User: The target is a YlbF family regulator from a Lachnospiraceae bacterium: MSSIQKSTEDLIESVKSGAAYRRYRKCEKALKKYPGLSEKLDKLRGDIYRLYDGSNSEELLENTEELQRMYQEMHKIPEVNAYLEAETELILQVRNIYRRLVGEVGIEPPDM

The starting nanobody, numbered sequentially, is: EVQLVESGGGLVQAGGSLRLSCVASGIDIGRSLTAWYRQPPGNERDWVATILGRSANYADSVKGRFTVSRDNAKNTLYLQMNSLEPEDTATYYCWDERNPIWGQGTLVTVSS

Folding the sequences together gives this model.
Amino acid sequence: MSSIQKSTEDLIESVKSGAAYRRYRKCEKALKKYPGLSEKLDKLRGDIYRLYDGSNSEELLENTEELQRMYQEMHKIPEVNAYLEAETELILQVRNIYRRLVGEVGIEPPDM
Amino acid sequence: EVQLVESGGGLVQAGGSLRLSCVASGIDIGRSLTAWYRQPPGNERDWVATILGRSANYADSVKGRFTVSRDNAKNTLYLQMNSLEPEDTATYYCWDERNPIWGQGTLVTVSS
Repeated sequence: MSSIQKSTEDLIESVKSGAAYRRYRKCEKALKKYPGLSEKLDKLRGDIYRLYDGSNSEELLENTEELQRMYQEMHKIPEVNAYLEAETELILQVRNIYRRLVGEVGIEPPDM
Repeated sequence: EVQLVESGGGLVQAGGSLRLSCVASGIDIGRSLTAWYRQPPGNERDWVATILGRSANYADSVKGRFTVSRDNAKNTLYLQMNSLEPEDTATYYCWDERNPIWGQGTLVTVSS
């Protein structure tokens, strides 16, 4: 196993043993206690993603108000709110690791 | 790099108004699902309002008093808060779903 490969495995283990990861997994499990809820959330998020990446259909654009309404209904479910918040925190942790790595190695992307 | 920077918080008497701003960089908020959340002291972060396209939705507790809007030319999200009450006291955060990311927050204190 290379030095980089071993260090990467140690980093992954550190992330998985951290509070952000544990909270994310707890929230994910709590969400799955509601039949069909995580699938409904996944579909909604996928539709929003397609709207933003330019592969959106005319139907998606015409349904912007419906997407908003569905999002509001999902936020009335405390487990959804907690899951999205926990996911955001974990993603930010991982993003921070990436930014530190590229900064210290000296390969940062140009500013936009 | 995506950044959200909130401003406009402060101390205001009950019944007063404030307008919060969230300046975005690295993302086009005109094509993004963006939201305002708030975290009352000692409490969890709560959803306040969401805007996607031209559609806006609000938590029941702020409906009729708060208005979310967007200025695409300035890449800025706004929250107009009217008829403020002491229970509106919180740190207000801007959120972007696509990345996802939080801003650093701006404190609103409503005195009775």

Model: All structures and outcomes here are a model's predictions, plausible but untested by experiment.

User: What does A56T do in the binder's CDR2?

Model: A56 only grazes target Q68. The substitution is computed to be neutral. Threonine makes the same faint contact, apparently adding nothing, so the starting sequence remains the working design.

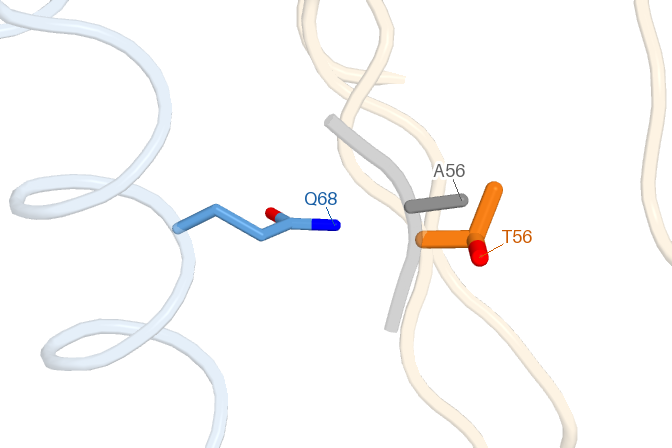
A56T near target Q68, with the old side chain gray, the new one orange and target residues blue. These views use one predicted model apiece and draw its polar contacts as dashes; only those that persist from model to model count as bonds in the text.

User: What about E97Y in CDR3?

Model: E97 forms a salt bridge with target R45. Replacing it is computed to be unfavorable, and it stays. The model cannot place the variant reliably, probably because tyrosine lacks the negative charge that pairs with arginine.

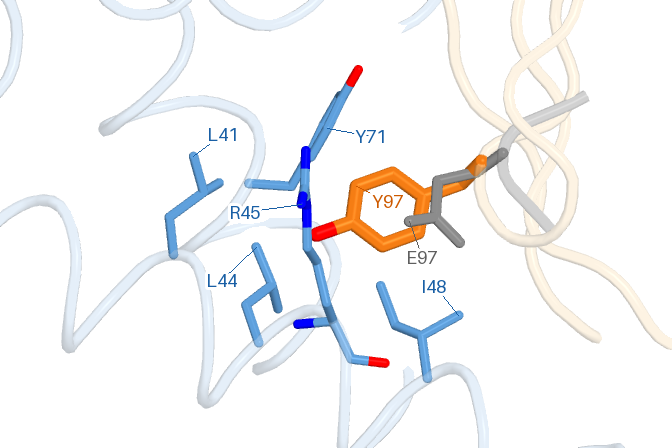
E97Y with target L41, L44, R45, I48 and Y71.

User: And N57G in CDR2?

Model: N57 rests against target Q68 and Q72. This change is computed to be favorable and enters the working design. Glycine only brushes those glutamines, while binder E97 gains packing against target Y71. Removing the side chain may let the binder settle more comfortably against the helix.

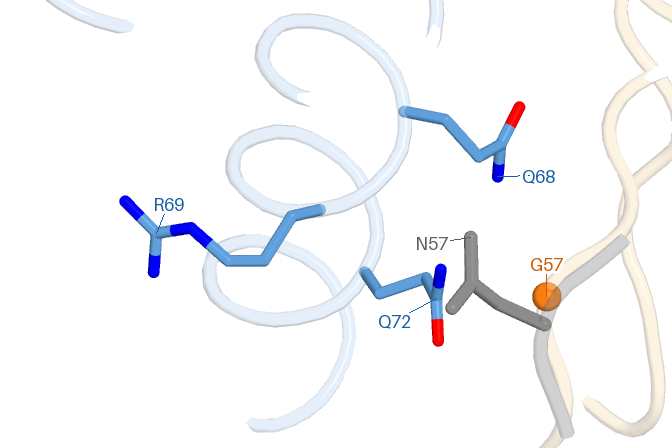
N57G with target Q68, R69 and Q72.

User: How does L52R fare in the same loop?

Model: Binder L52 nestles among target I48, L51, Y52 and Q68. Arginine there is computed to be strongly unfavorable and is dropped. No dependable pose emerges, likely because a long, charged side chain suits this largely hydrophobic patch poorly.

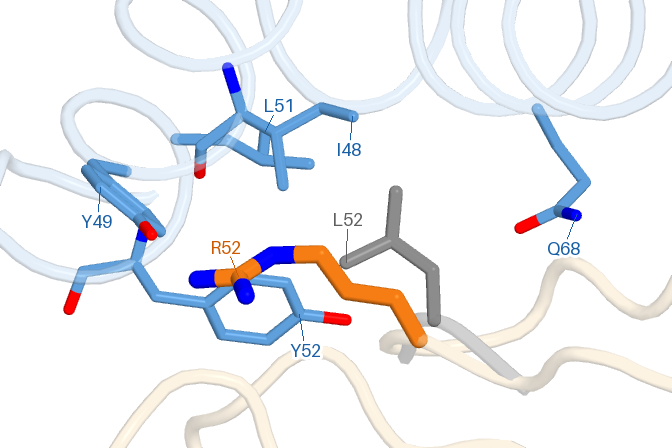
L52R laid onto the earlier pose, with target I48, Y49, L51, Y52 and Q68.

User: What if the substitution is L52A?

Model: It replaces the same leucine on the same patch. This too is computed to be strongly unfavorable, leaving the pose uncertain. Together, the two designs suggest that the site needs nonpolar bulk, which alanine is too small to supply. L52 stays.

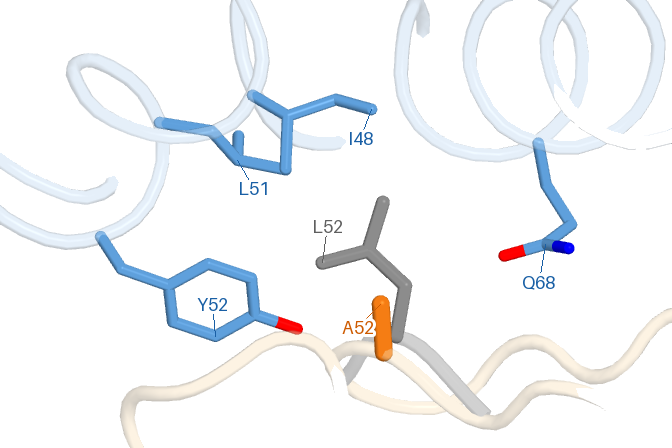
L52A laid onto the earlier pose, with target I48, L51, Y52 and Q68.

User: What happens with N99T in CDR3?

Model: N99 hydrogen-bonds through its backbone to target R95. The effect is computed to be negligible, so asparagine stays. Threonine keeps that bond, as expected for a backbone contact, though binder E97 stops packing against target Y71.

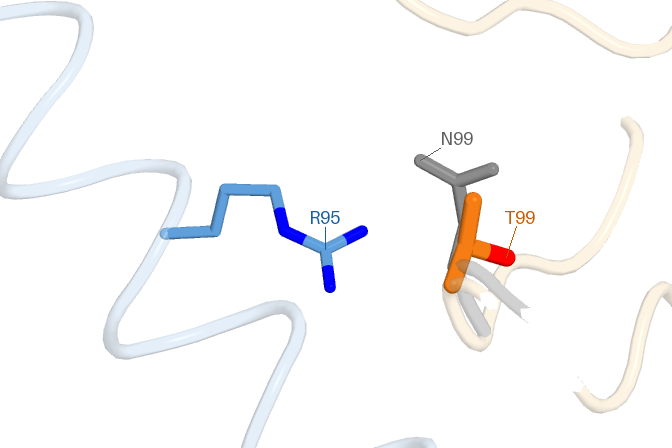
N99T beside target R95.

User: How about A56T+P100S, spanning CDR2 and CDR3?

Model: A56 lightly contacts target Q68 and Q72. P100 lies against target T88 and I91, with a backbone hydrogen bond to R95. The pair is computed to be favorable, and both join the working design.

T56 adds a backbone hydrogen bond to target Q72, while S100 keeps the I91 and R95 contacts. Binder L33 and T50 now reach target H75, and binder Y37 reaches E85, though binder S55 leaves Q68. These added contacts may explain the gain. A56T was neutral before N57G, but neither substitution is isolated on this background.

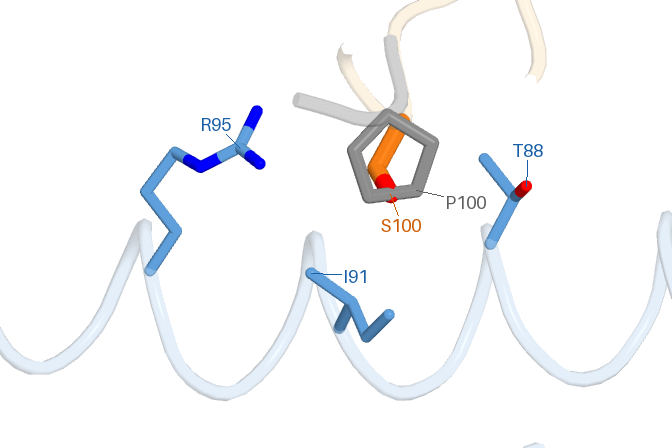
P100S with target T88, I91 and R95.

User: What does E97Y do on this background?

Model: E97 now has its salt bridge to target R45, hydrogen bonds to Y49 and Y71, and packing against Y49, but sits near the like-charged E87. Tyrosine is computed to be strongly unfavorable and is discarded. The pose becomes unreliable, suggesting that the salt bridge and hydrogen bonds outweigh any repulsion.

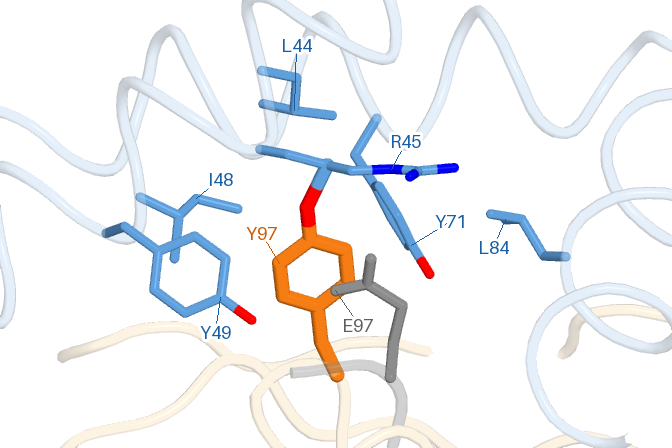
E97Y with target L44, R45, I48, Y49, Y71 and L84.

User: And S55N in CDR2?

Model: S55 touches target R69 and Q72, hydrogen-bonding to the latter. Asparagine is computed to be unfavorable, so serine stays. The binder shifts, with N55 bonding to target T64 and lying against E65 and Q68. Binder E1 gains a salt bridge to target R99, but binder L33 and T50 lose contacts with H75. The larger side chain may pull the loop into a poorer position.

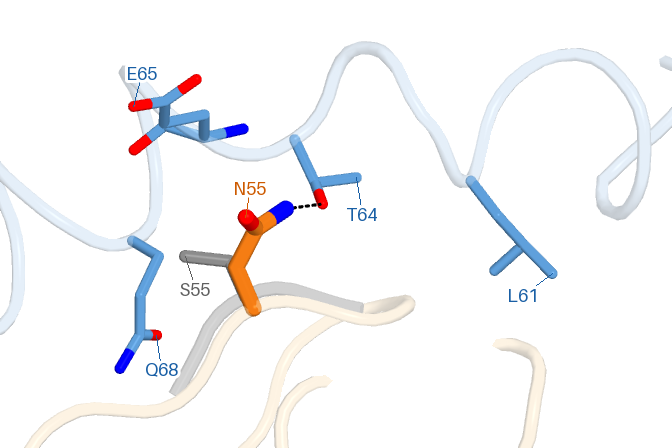
S55N with target L61, T64, E65 and Q68, the old binder laid onto the new pose.

User: What about L33Y+S100I, in CDR1 and CDR3?

Model: L33 sits against target Y71 and H75, while S100 contacts target I91 and bonds through its backbone to R95. Together the substitutions are computed to be strongly unfavorable, and neither is kept. No trustworthy pose results. Either larger side chain could crowd the interface, but their effects cannot be separated.

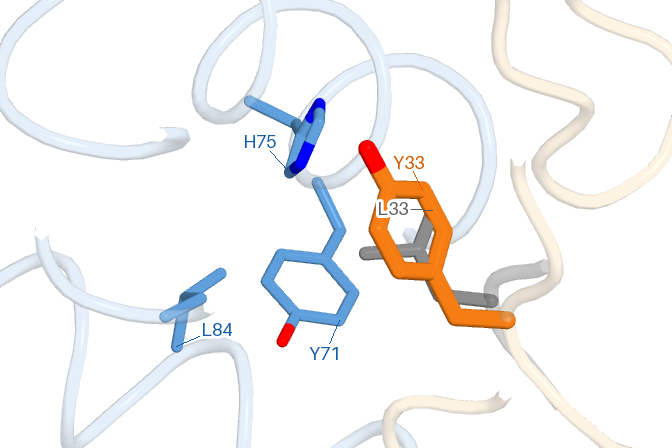
L33Y laid onto the earlier pose, with target Y71, H75 and L84.

User: How does G53L fare in CDR2?

Model: G53 just skims target Q68. The change is computed to be unfavorable and is set aside. Leucine packs against target T64, and binder R45 gains a salt bridge to target E85, but binder L33 and T50 lose hold of H75. The loop may need glycine's small size or flexibility.

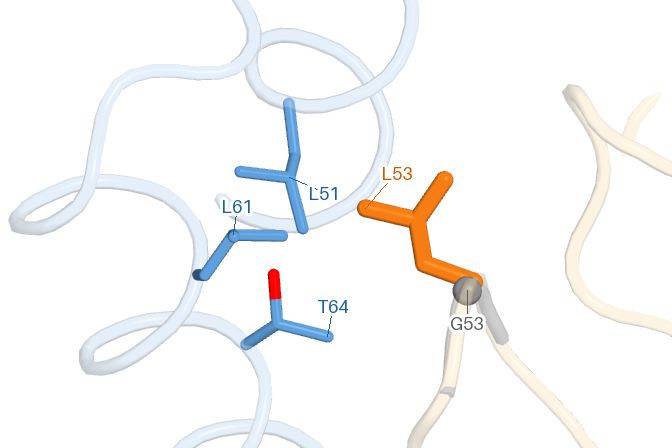
G53L with target L51, L61 and T64, the old binder laid onto the new pose.

User: What about its neighbor, with R54A?

Model: R54 makes a salt bridge with target E65. Alanine is computed to be favorable and becomes part of the working design. It has no stable target contact, and the binder shifts. Binder E1 pairs with target R99, binder L33 trades H75 for I48, and the backbone of binder R45 bonds to target N81. The old bridge may have held a poorer pose, though the contacts alone do not explain the gain.

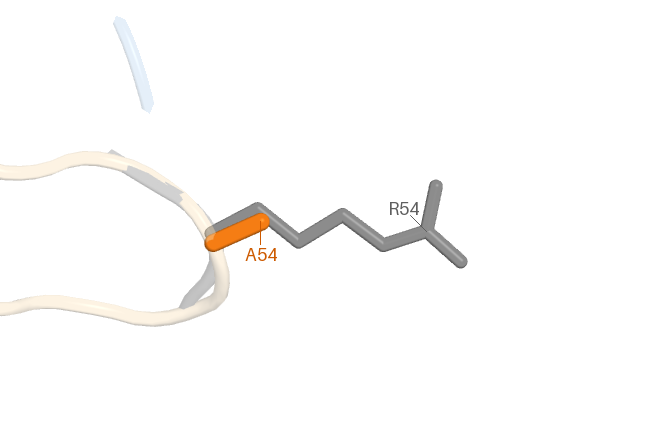
R54A, the old binder laid onto the new pose, with no target residue close enough to draw.

User: With A54 in place, what does G53L do?

Model: G53 now faintly touches target Y52. Here leucine is computed to be strongly unfavorable, so glycine stays. L53 packs against target L51, Y52 and T64 and forms a backbone bond to Y52, yet binder S55 and G57 lose their hydrogen bonds to Q68. Again, the added bulk seems to disturb neighboring contacts.

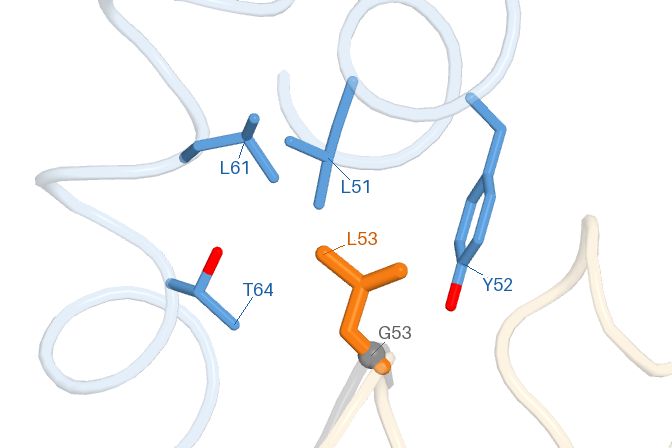
G53L with target L51, Y52, L61 and T64.

User: And S55N+E97Y?

Model: S55 lies against target E65 and Q68, hydrogen-bonding to Q68. E97 touches target Y71 and keeps its R45 salt bridge. The combination is computed to be strongly unfavorable and is dropped. The model finds no convincing pose. Each substitution was unfavorable alone earlier, so both may contribute.

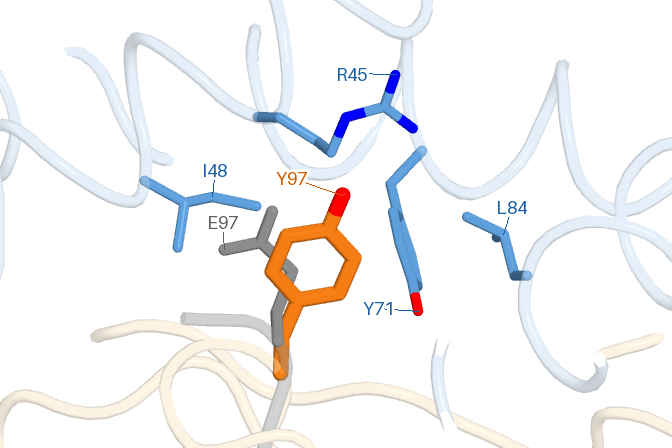
E97Y with target R45, I48, Y71 and L84.

User: What happens with G30S+E97Y?

Model: G30, in CDR1, grazes target Y52, and E97 has the same R45 and Y71 contacts. This design is computed to be strongly unfavorable, and neither change is retained. Its pose is uncertain, as with every E97Y variant, so the effect of G30S itself is unknown.

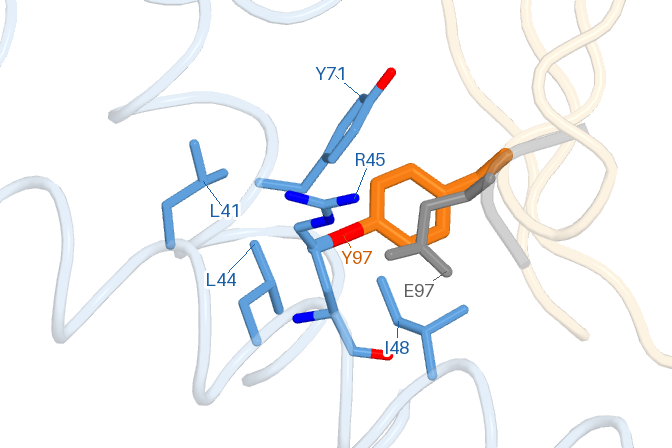
E97Y with target L41, L44, R45, I48 and Y71.

User: How about S32T+S55N?

Model: S32, in CDR1, brushes target Y52, while S55 contacts target E65 and bonds to Q68. The pair is computed to be unfavorable and is not adopted. T32 still only brushes Y52, and N55 bonds to target T64 instead of Q68. Binder E1 and V2 gain contacts with target R95, and binder W102 with L92. The result resembles S55N alone, though S32T may contribute.

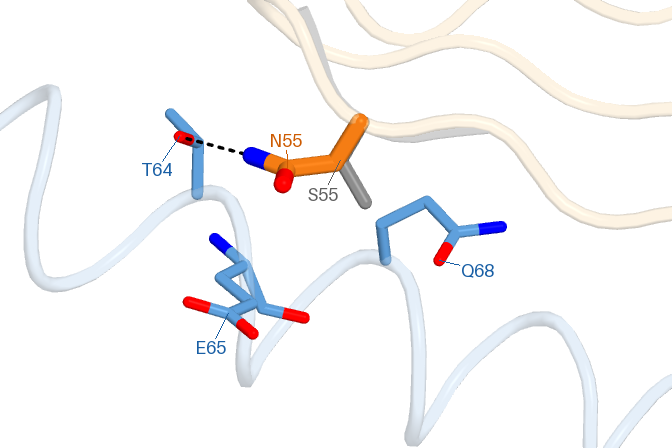
S55N with target T64, E65 and Q68.

User: Which design is best overall, and what does this target want?

Model: The best carries R54A+A56T+N57G+P100S. Relative to the start it is computed to be strongly favorable, with moderate confidence in its interface: EVQLVESGGGLVQAGGSLRLSCVASGIDIGRSLTAWYRQPPGNERDWVATILGASTGYADSVKGRFTVSRDNAKNTLYLQMNSLEPEDTATYYCWDERNSIWGQGTLVTVSS

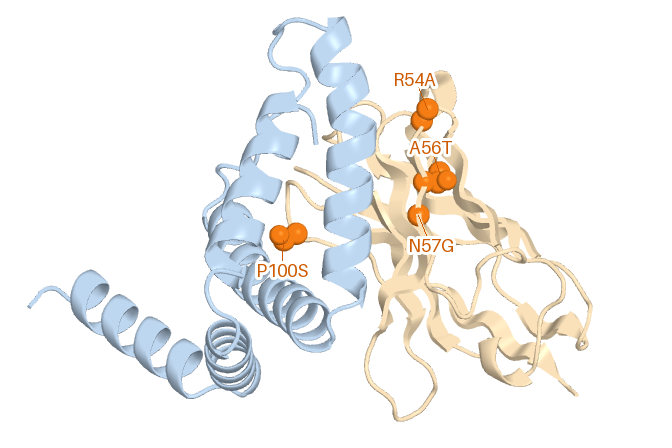
The whole final complex, target pale blue and binder pale orange, with side chains that differ from the start as orange spheres.

The predictions most clearly favor two binder anchors: a sizable nonpolar residue at 52, where leucine now meets target L51, T64, L67 and Q68, and an acidic residue at 97, paired with target R45. Binder L33, W47, W95 and W102 supply further hydrophobic and aromatic packing along the helices, though none is tested alone.

Near the target's T64 to Q72 stretch, the predictions favor small CDR2 residues: G53, A54, S55 and G57, with the last two hydrogen-bonding to Q68. Binder T56 and S100 are supported as a pair, with S100 now bonding to target R45 and E87. The changes to avoid are arginine or alanine at 52, leucine at 53, asparagine at 55, tyrosine at 97, and L33Y+S100I together.